# Side-chain requirements of a minibinder against a Maribacter VOC domain-containing protein

A tryptophan on a strand near the N-terminus marks the site studied here on a VOC domain-containing protein from Maribacter. The site also includes phenylalanines, a methionine and loops bearing polar and acidic residues. A helical minibinder of 77 residues was mutated against this surface, and each design was compared with the parent sequence, meaning the best design up to that point. All structures and effects on binding were predicted by computation, and experiments might show something different.

Target sequence: MIAWFEIPVADMERAQKFYKSILDVSITVNNFGEFVMGLFPDKQTVGQANGALVLHEQFVPSLTDGFLVYLACEDAAKVLDKVEKAGGQIIQPKTEIGEGHGFMGILKDTEGNRIAVHSNS

Starting binder sequence: SDMELRGLFGLLMHAAFKMGDKEIMAKVRAGMENPSPDTLRELIEEMLKKAKDEKNRKFLRQLMRAFRKLIEEERNN

Predicted complex (target, then binder):
């Protein structure tokens, strides 16, 4: 189980709008001094967060650097179908992983990050 | 709030990863599962004593300021 994930952003408002649009989630933005964080709600634990958009000088958006974040969703195609309208780019459309491991796809967000989505159907 | 506290623990995990210290990583992971302000403060202080990289030390000092701001706001309600 993922304990915590972080997505670096250059423009918090733009990134918040993008992820709210494609994932249909409420992202809570908080200022913590030198950190600005957009908290993703944990669907299993009400009132908890399982990851964040992070605006900070040490968090640099990148298409090619760092680990690939996998965001769980109900249907990868539904998320990916919203990406271009929301200002992102589809890098890999919904693709079956095989052997009952579900489906995945890859997008480029408005900040320049490469992000994966995963669904069971 | 619990979401905000968990967010600060997430930032602490980032710093812990940079240190490469297995004991610290285990403590931060455990604290993330049951977040408390006291645990967060103690871990930041412990990590500041051990961290050698100045970029990571600056990050931790910023995180301590963020923590103090969160606690102050919650006490002023």
């Amino acid at each position: 189980m993922i304990a915590w994930f972080e997505i670096p952003v250059a423009d918090m408002e733009r990134a918040q709008k993008f992820y709210k649009s494609i994932l249909d989630v409420s992202i809570t933005v908080n200022n913590f001094g030198e950190f600005v964080m957009g908290l993703f709600p944990d669907k299993q634990t009400v009132g908890q967060a399982n990851g964040a958009l992070v605006l900070h000088e040490q968090f640099v958006p990148s298409l090619t650097d760092g680990f690939l974040v996998y965001l769980a969703c109900e249907d990868a195609a539904k998320v990916l179908d919203k990406v271009e309208k929301a200002g992102g780019q589809i890098i890999q459309p919904k693709t079956e992983i095989g052997e009952g491991h579900g489906f995945m796809g890859i997008l480029k967000d408005t900040e320049g990050n490469r992000i994966a989505v995963h669904s069971n159907s | 709030s619990d979401m905000e506290l968990r967010g600060l623990f997430g930032l602490l995990m980032h710093a812990a990863f940079k240190m490469g210290d297995k004991e610290i990583m285990a403590k931060v992971r455990a604290g993330m599962e049951n977040p408390s302000p006291d645990t967060l403060r103690e871990l930041i202080e412990e990590m500041l004593k051990k961290a050698k990289d100045e970029k990571n030390r600056k990050f931790l000092r910023q995180l301590m300021r963020a923590f103090r701001k969160l606690i102050e706001e919650e006490r002023n309600n």

## 1. G10V

G10V, in helix 1 of the binder, was predicted to weaken binding greatly. The glycine had only grazed target W4 and E6, and with valine the binder could not be placed reliably on the target. A branched side chain may not have fitted where the helix passed over this strand. The mutation was discarded.

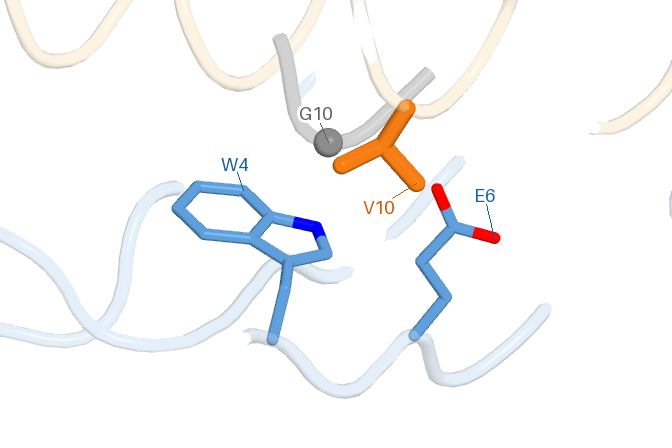
G10V is shown near target W4 and E6, with the old side chain in gray, the new one in orange and target residues in blue. In every panel, a dashed line is a polar contact in that particular model; the description keeps to bonds found in a majority of the models.

## 2. L11W

The helix 1 mutation L11W ranked lower than the parent sequence. Leucine had rested against target F35, M37, V54 and F59. Tryptophan kept these partners, reached target F32 and hydrogen-bonded to target E6. Contacts shifted elsewhere, however: binder M3 and H14 found new partners, while binder R6 lost its hydrogen bond to the backbone of target A49 and binder M32 left target W4. The large ring may have changed how the binder was seated, at a cost that its added contacts did not repay. Leucine was retained.

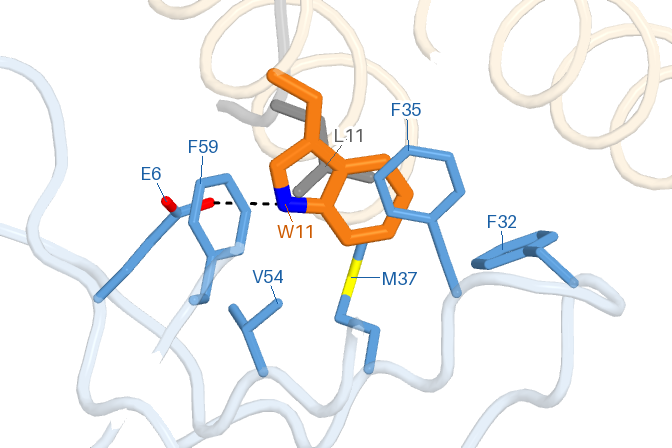
L11W is shown with target E6, F32, F35, M37, V54 and F59.

## 3. K55H/Q62Y

With K55H/Q62Y, both in helix 4, predicted affinity decreased sharply. Binder K55 had lain against target Q58 and formed a backbone hydrogen bond with it, while binder Q62 had contacted target E34 and F35 and hydrogen-bonded to H56. The mutant gave no dependable model of the complex. Tyrosine may have crowded the glutamine's site, but the two mutations were not separated, and neither was kept.

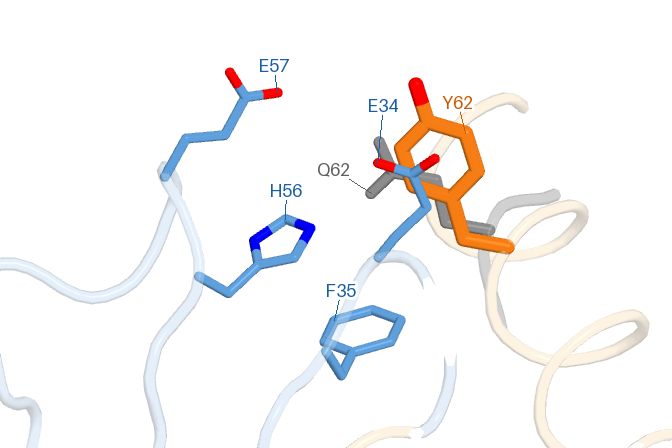
Q62Y is shown with target E34, F35, H56 and E57.

## 4. K55R

K55R was predicted to be harmless but brought no gain. Arginine reproduced both the lysine's contact with target Q58 and the backbone hydrogen bond. This was consistent with an exchange between two long, positively charged residues at a position that bonded through the main chain. The parent sequence stayed as it was.

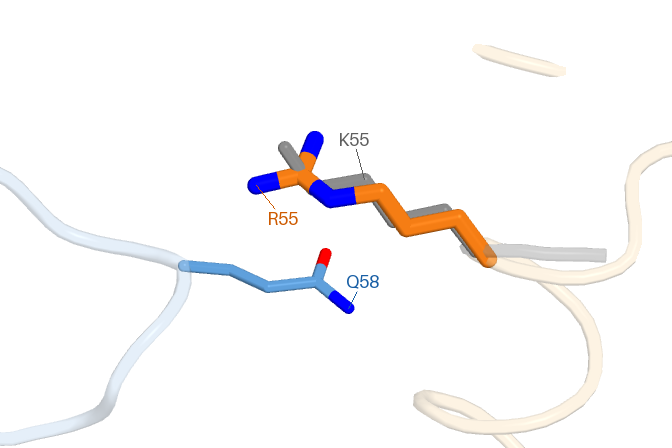
K55R is shown beside target Q58.

## 5. E4Q/G7A

The design carrying E4Q/G7A in helix 1 was predicted to bind more tightly. Glutamine removed a negative charge while preserving the hydrogen bond to target N30 and the contact with target F32, though it packed less against N30. At binder position 7, glycine had scarcely reached target W4, M37 and L39, whereas alanine settled against these residues and F32. Binder L11 lost its contact with target V54.

Filling a small hydrophobic gap with a methyl group was a plausible source of the gain, and alanine also favors a helix more than glycine does. Neither mutation was tested alone, so the credit belonged to the pair. Both entered the parent sequence.

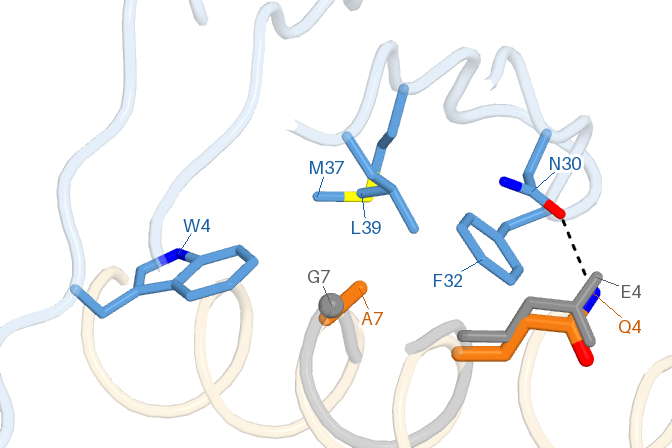
E4Q and G7A are shown with target W4, N30, F32, M37 and L39.

## 6. K18L/A66I

K18L/A66I ranked far below the new parent sequence and was dropped. Binder K18, in helix 1, had hydrogen-bonded to target Q58, and binder A66, in helix 4, had sat against target F32. No reliable arrangement of the mutant complex emerged. A leucine side chain cannot form the lysine's hydrogen bond, and isoleucine needs more room than alanine, so either change could have been responsible.

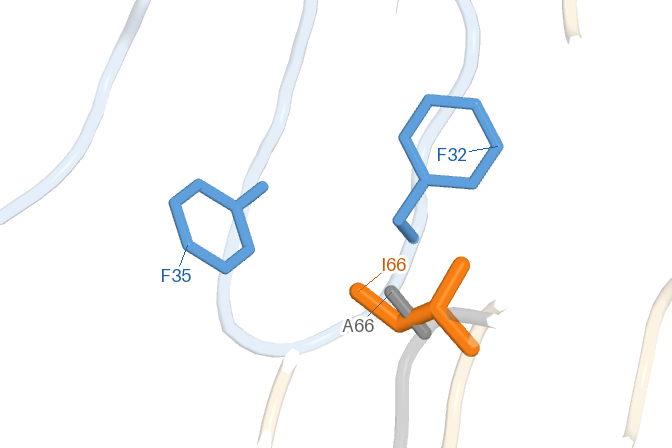
A66I is shown with target F32 and F35.

## 7. L63F

L63F, in helix 4, was predicted to be very harmful. In the parent sequence the leucine made only glancing contact with target F35. Phenylalanine might in principle have paired with that ring, but the binder's position became uncertain instead. The larger, stiffer side chain possibly disturbed the interface or the binder's own packing, and it was not adopted.

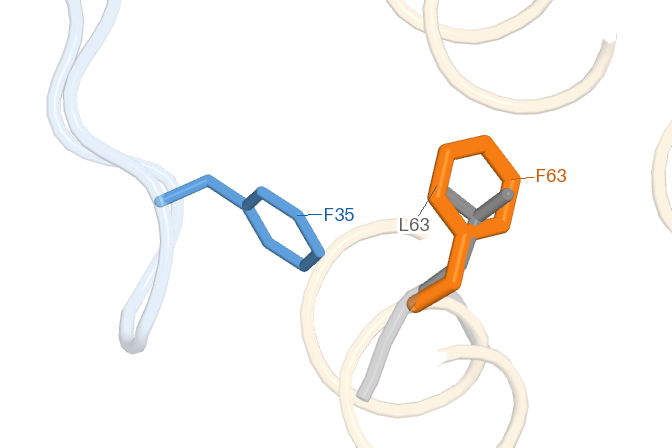
L63F is shown beside target F35.

## 8. R6M

Predicted affinity was essentially unchanged by R6M in helix 1. Arginine had lain against target W4 and hydrogen-bonded to the backbone of target A49; methionine kept only the contact with W4. This suggested that a long side chain covering the tryptophan mattered more here than the charge or the hydrogen bond. Arginine remained in the parent sequence.

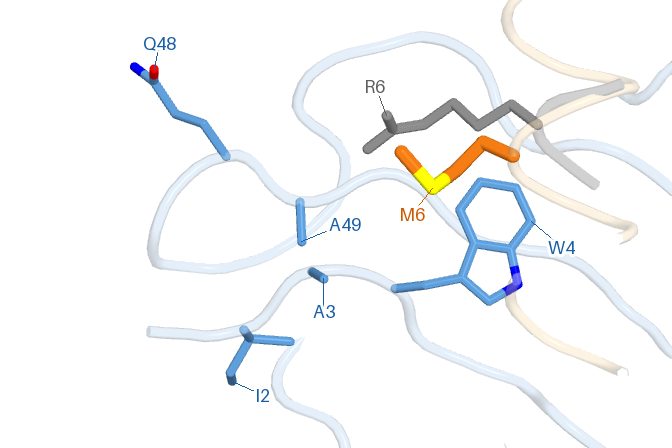
R6M is shown with target I2, A3, W4, Q48 and A49.

## 9. F59Y

The binder mutation F59Y, in helix 4, ranked level with the parent sequence. Both rings contacted target F35, H56, Q58 and F59, and in the mutant binder L11 regained target V54. The added hydroxyl appeared to be accommodated without finding a hydrogen-bond partner on the target. The mutation was not carried forward.

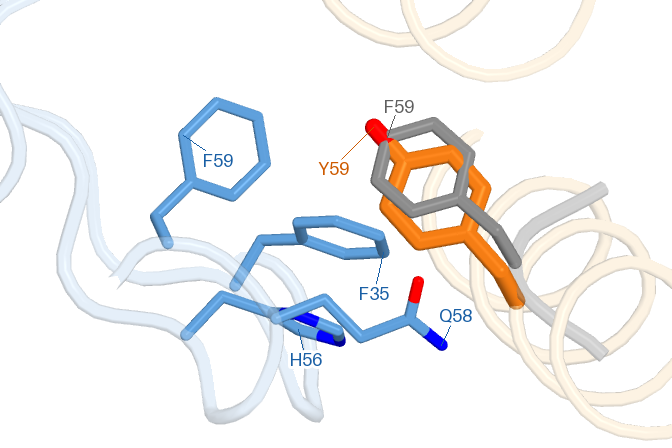
Binder F59Y is shown with target F35, H56, Q58 and F59.

## 10. A66W

The A66W design was predicted to bind much more weakly and was set aside. Alanine had fitted against target F32, but with tryptophan no trustworthy complex was obtained. Helix 4 probably ran too close to the target here to admit so large a ring. Crowding would also fit the result for K18L/A66I, although it did not establish the cause in that pair.

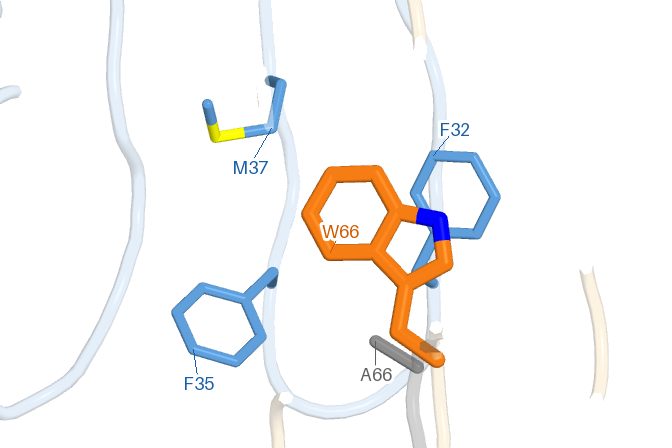
A66W is shown with target F32, F35 and M37.

## 11. Q62K

Q62K caused a large decrease in predicted affinity. Glutamine had lain against target E34 and F35 and hydrogen-bonded to target H56, whereas the lysine design had no well-defined binding position. A positive charge might seem suited to the nearby target E34 and E57. Together with K55H/Q62Y, however, the result suggested that the site preferred the shape and hydrogen bonding of the neutral amide. Glutamine was retained.

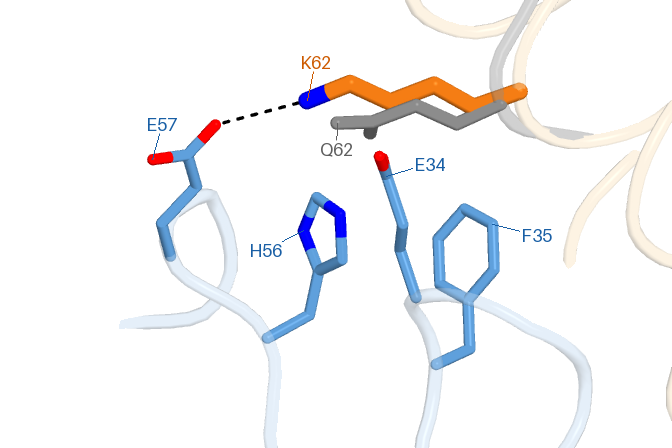
Q62K is shown with target E34, F35, H56 and E57.

## 12. K69I

K69I, in helix 4, was predicted to strengthen binding. Lysine had only brushed target N31 and G33, whereas isoleucine rested on target F32. Binder L70 also came into contact with that ring, and binder Q4 packed against target N30. The gain probably arose from extending the hydrophobic surface around F32 at a position with room for a branched side chain. K69I joined E4Q/G7A in the parent sequence.

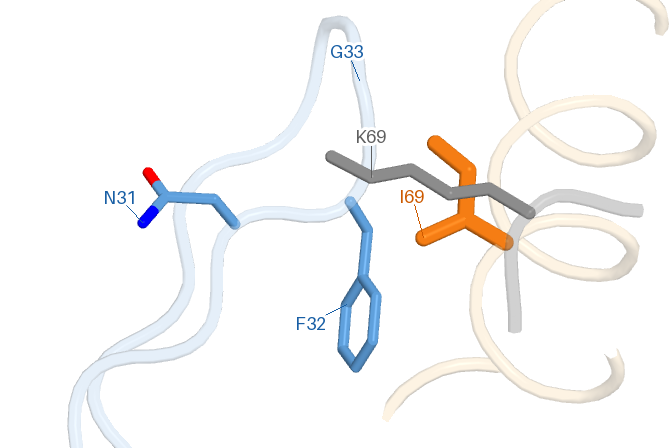
K69I is shown with target N31, F32 and G33.

## 13. M3L/L8Y

The helix 1 pair M3L/L8Y ranked far lower than the updated parent sequence. Binder M3 had contacted target L39, and binder L8 had contacted target F32. The mutant could not be positioned with confidence, leaving its contacts unknown. Branching at position 3 or a bulky ring at position 8 could each have spoiled the fit, and both mutations were discarded.

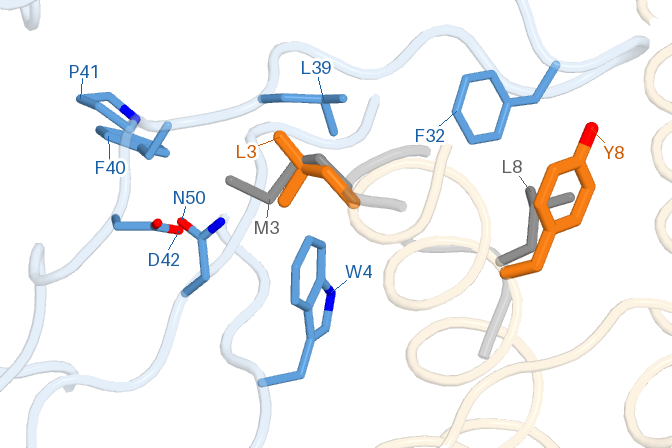
M3L and L8Y are shown with target residues including W4, F32, L39 and N50.

## 14. L11Q

L11Q was predicted to weaken binding substantially. Leucine had contacted target F35, M37 and F59; glutamine kept F35 and M37, lost F59 and hydrogen-bonded to target E6. Binder Q62 also gained a hydrogen bond to target E57. The new bonds apparently did not offset the cost of placing a polar amide in a hydrophobic patch. Both replacements at position 11 had thus reached E6 and still ranked lower, suggesting that a nonpolar side chain of the proper size counted for more. Leucine stayed.

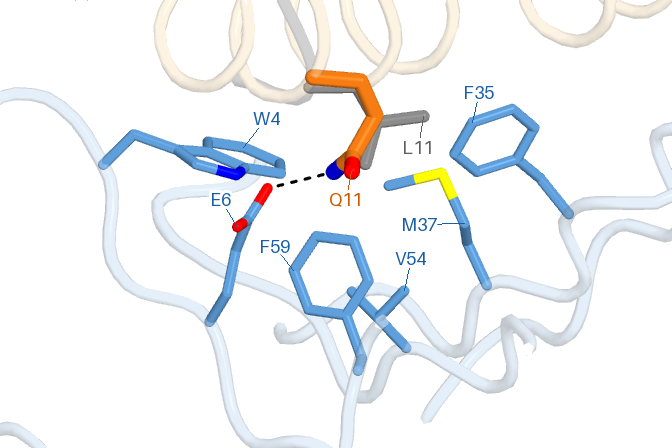
L11Q is shown with target W4, E6, F35, M37, V54 and F59.

## 15. F59M/A66V

F59M/A66V, in helix 4, was predicted to be strongly harmful. Methionine preserved the contacts with target F35 and F59 but gave up those with target H56 and Q58. Valine, like alanine, touched target F32. Elsewhere, binder I69 left target F32, and binder K55 and Q4 lost packing against target Q58 and N30, respectively, although binder A7, H14 and F17 gained contacts. Removing the ring may have loosened the hold on the loop, or valine may have displaced helix 4. The effects could not be separated, and the pair was rejected.

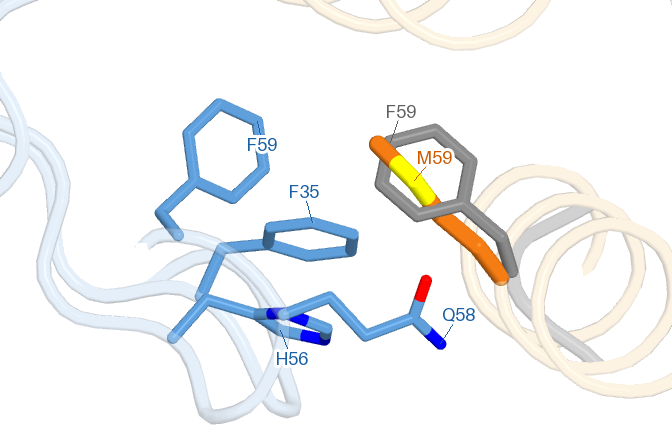
Binder F59M is shown with target F35, H56, Q58 and F59.

## 16. R6M/K55R

Combining R6M/K55R left predicted affinity about the same. Methionine took over the contact with target W4, and the new arginine maintained the packing and backbone hydrogen bond with target Q58. Two mutations that had been neutral separately were therefore neutral together, presumably because those contacts survived. The parent sequence was unchanged.

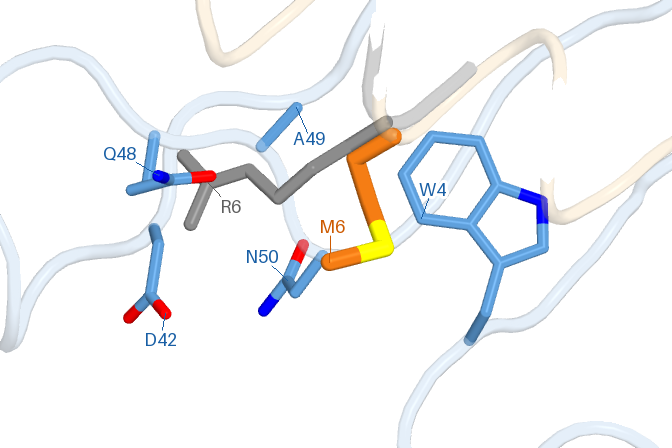
R6M is shown with target W4, D42, Q48, A49 and N50.

## 17. M13R

With M13R in helix 1, predicted affinity increased. Methionine had made no consistent contact with the target, whereas arginine hydrogen-bonded to the backbone of target W4. Binder R6 gained a contact with target N50, and binder M32 lost its contact with W4. Arginine is long and ends in hydrogen-bond donors, which probably let a previously unused position engage the strand's main chain. M13R was added to the parent sequence.

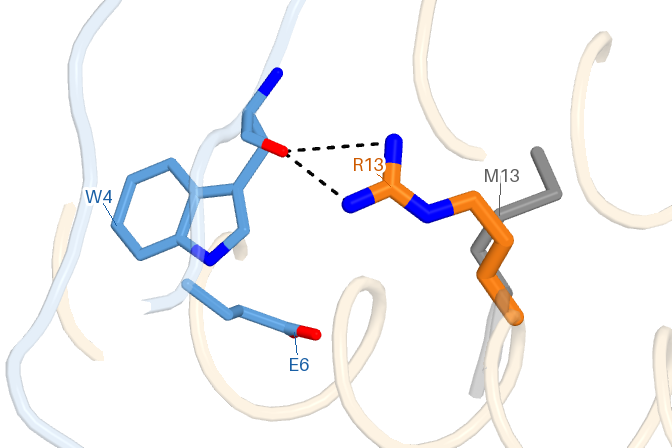
M13R is shown with target W4 and E6.

## 18. E33N

E33N, in helix 2, ranked about equally with the parent sequence. Glutamate had touched target I2, while asparagine had no lasting partner on the target, and binder R6 lost its contact with target N50. These contacts therefore seemed to contribute little. The mutation was not retained.

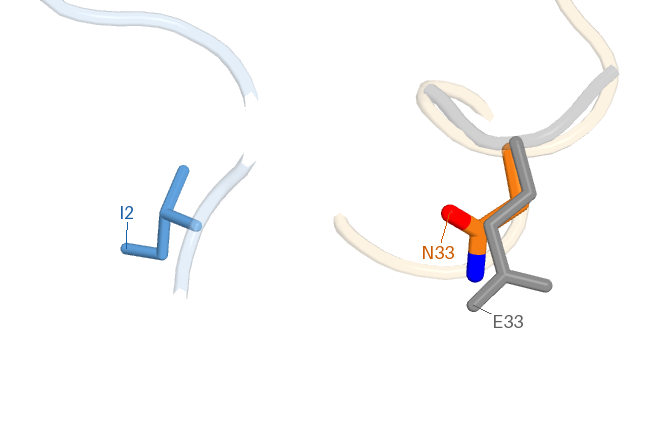
E33N is shown beside target I2.

## The final design and the preferences of the site

The best design was design 17, which carried E4Q/G7A/M13R/K69I. It was predicted to bind much more tightly than the starting binder, and its interface was modelled with confidence.

Final binder sequence: SDMQLRALFGLLRHAAFKMGDKEIMAKVRAGMENPSPDTLRELIEEMLKKAKDEKNRKFLRQLMRAFRILIEEERNN

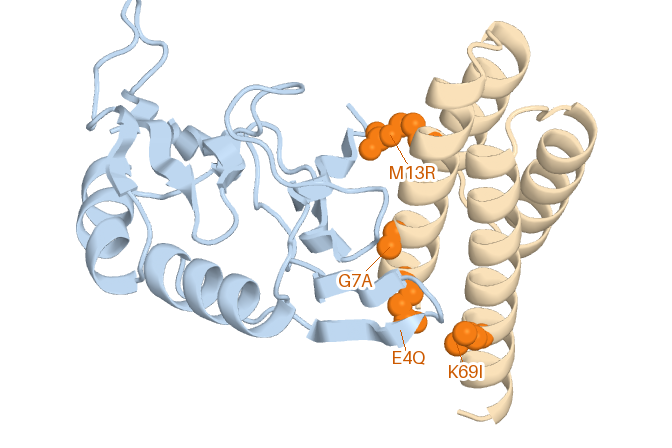
The whole final complex is shown with the target in pale blue, the binder in pale orange and the side chains that differ from the start as orange spheres.

The predictions favored a closely fitted hydrophobic interface carried by binder helices 1 and 4. On helix 1, they favored alanine at position 7 against target W4 and M37, tested only together with glutamine at position 4, and leucine at position 11 against target F35, M37 and F59. On helix 4, position 59 accepted either phenylalanine or tyrosine. Target F32 was best served by a small residue at binder position 66 and a hydrophobic one at 69, alongside binder L8 and L70.

Among the binder's polar residues, the predictions favored arginine at position 13 for the backbone of target W4 and glutamine at 62 for target H56. Binder K58 and R65 formed salt bridges with target E57 and E34, respectively, although their importance was not tested. Binder position 6 tolerated arginine or methionine, position 55 lysine or arginine, and position 33 glutamate or asparagine.

The predictions argued against added bulk at binder positions 10, 63 and 66, a polar or oversized residue at 11, and lysine at 62. Extra hydrogen bonds did not compensate for replacing the central leucine. Each predicted gain instead came from a design that brought a previously marginal position into contact while leaving the hydrophobic center largely intact.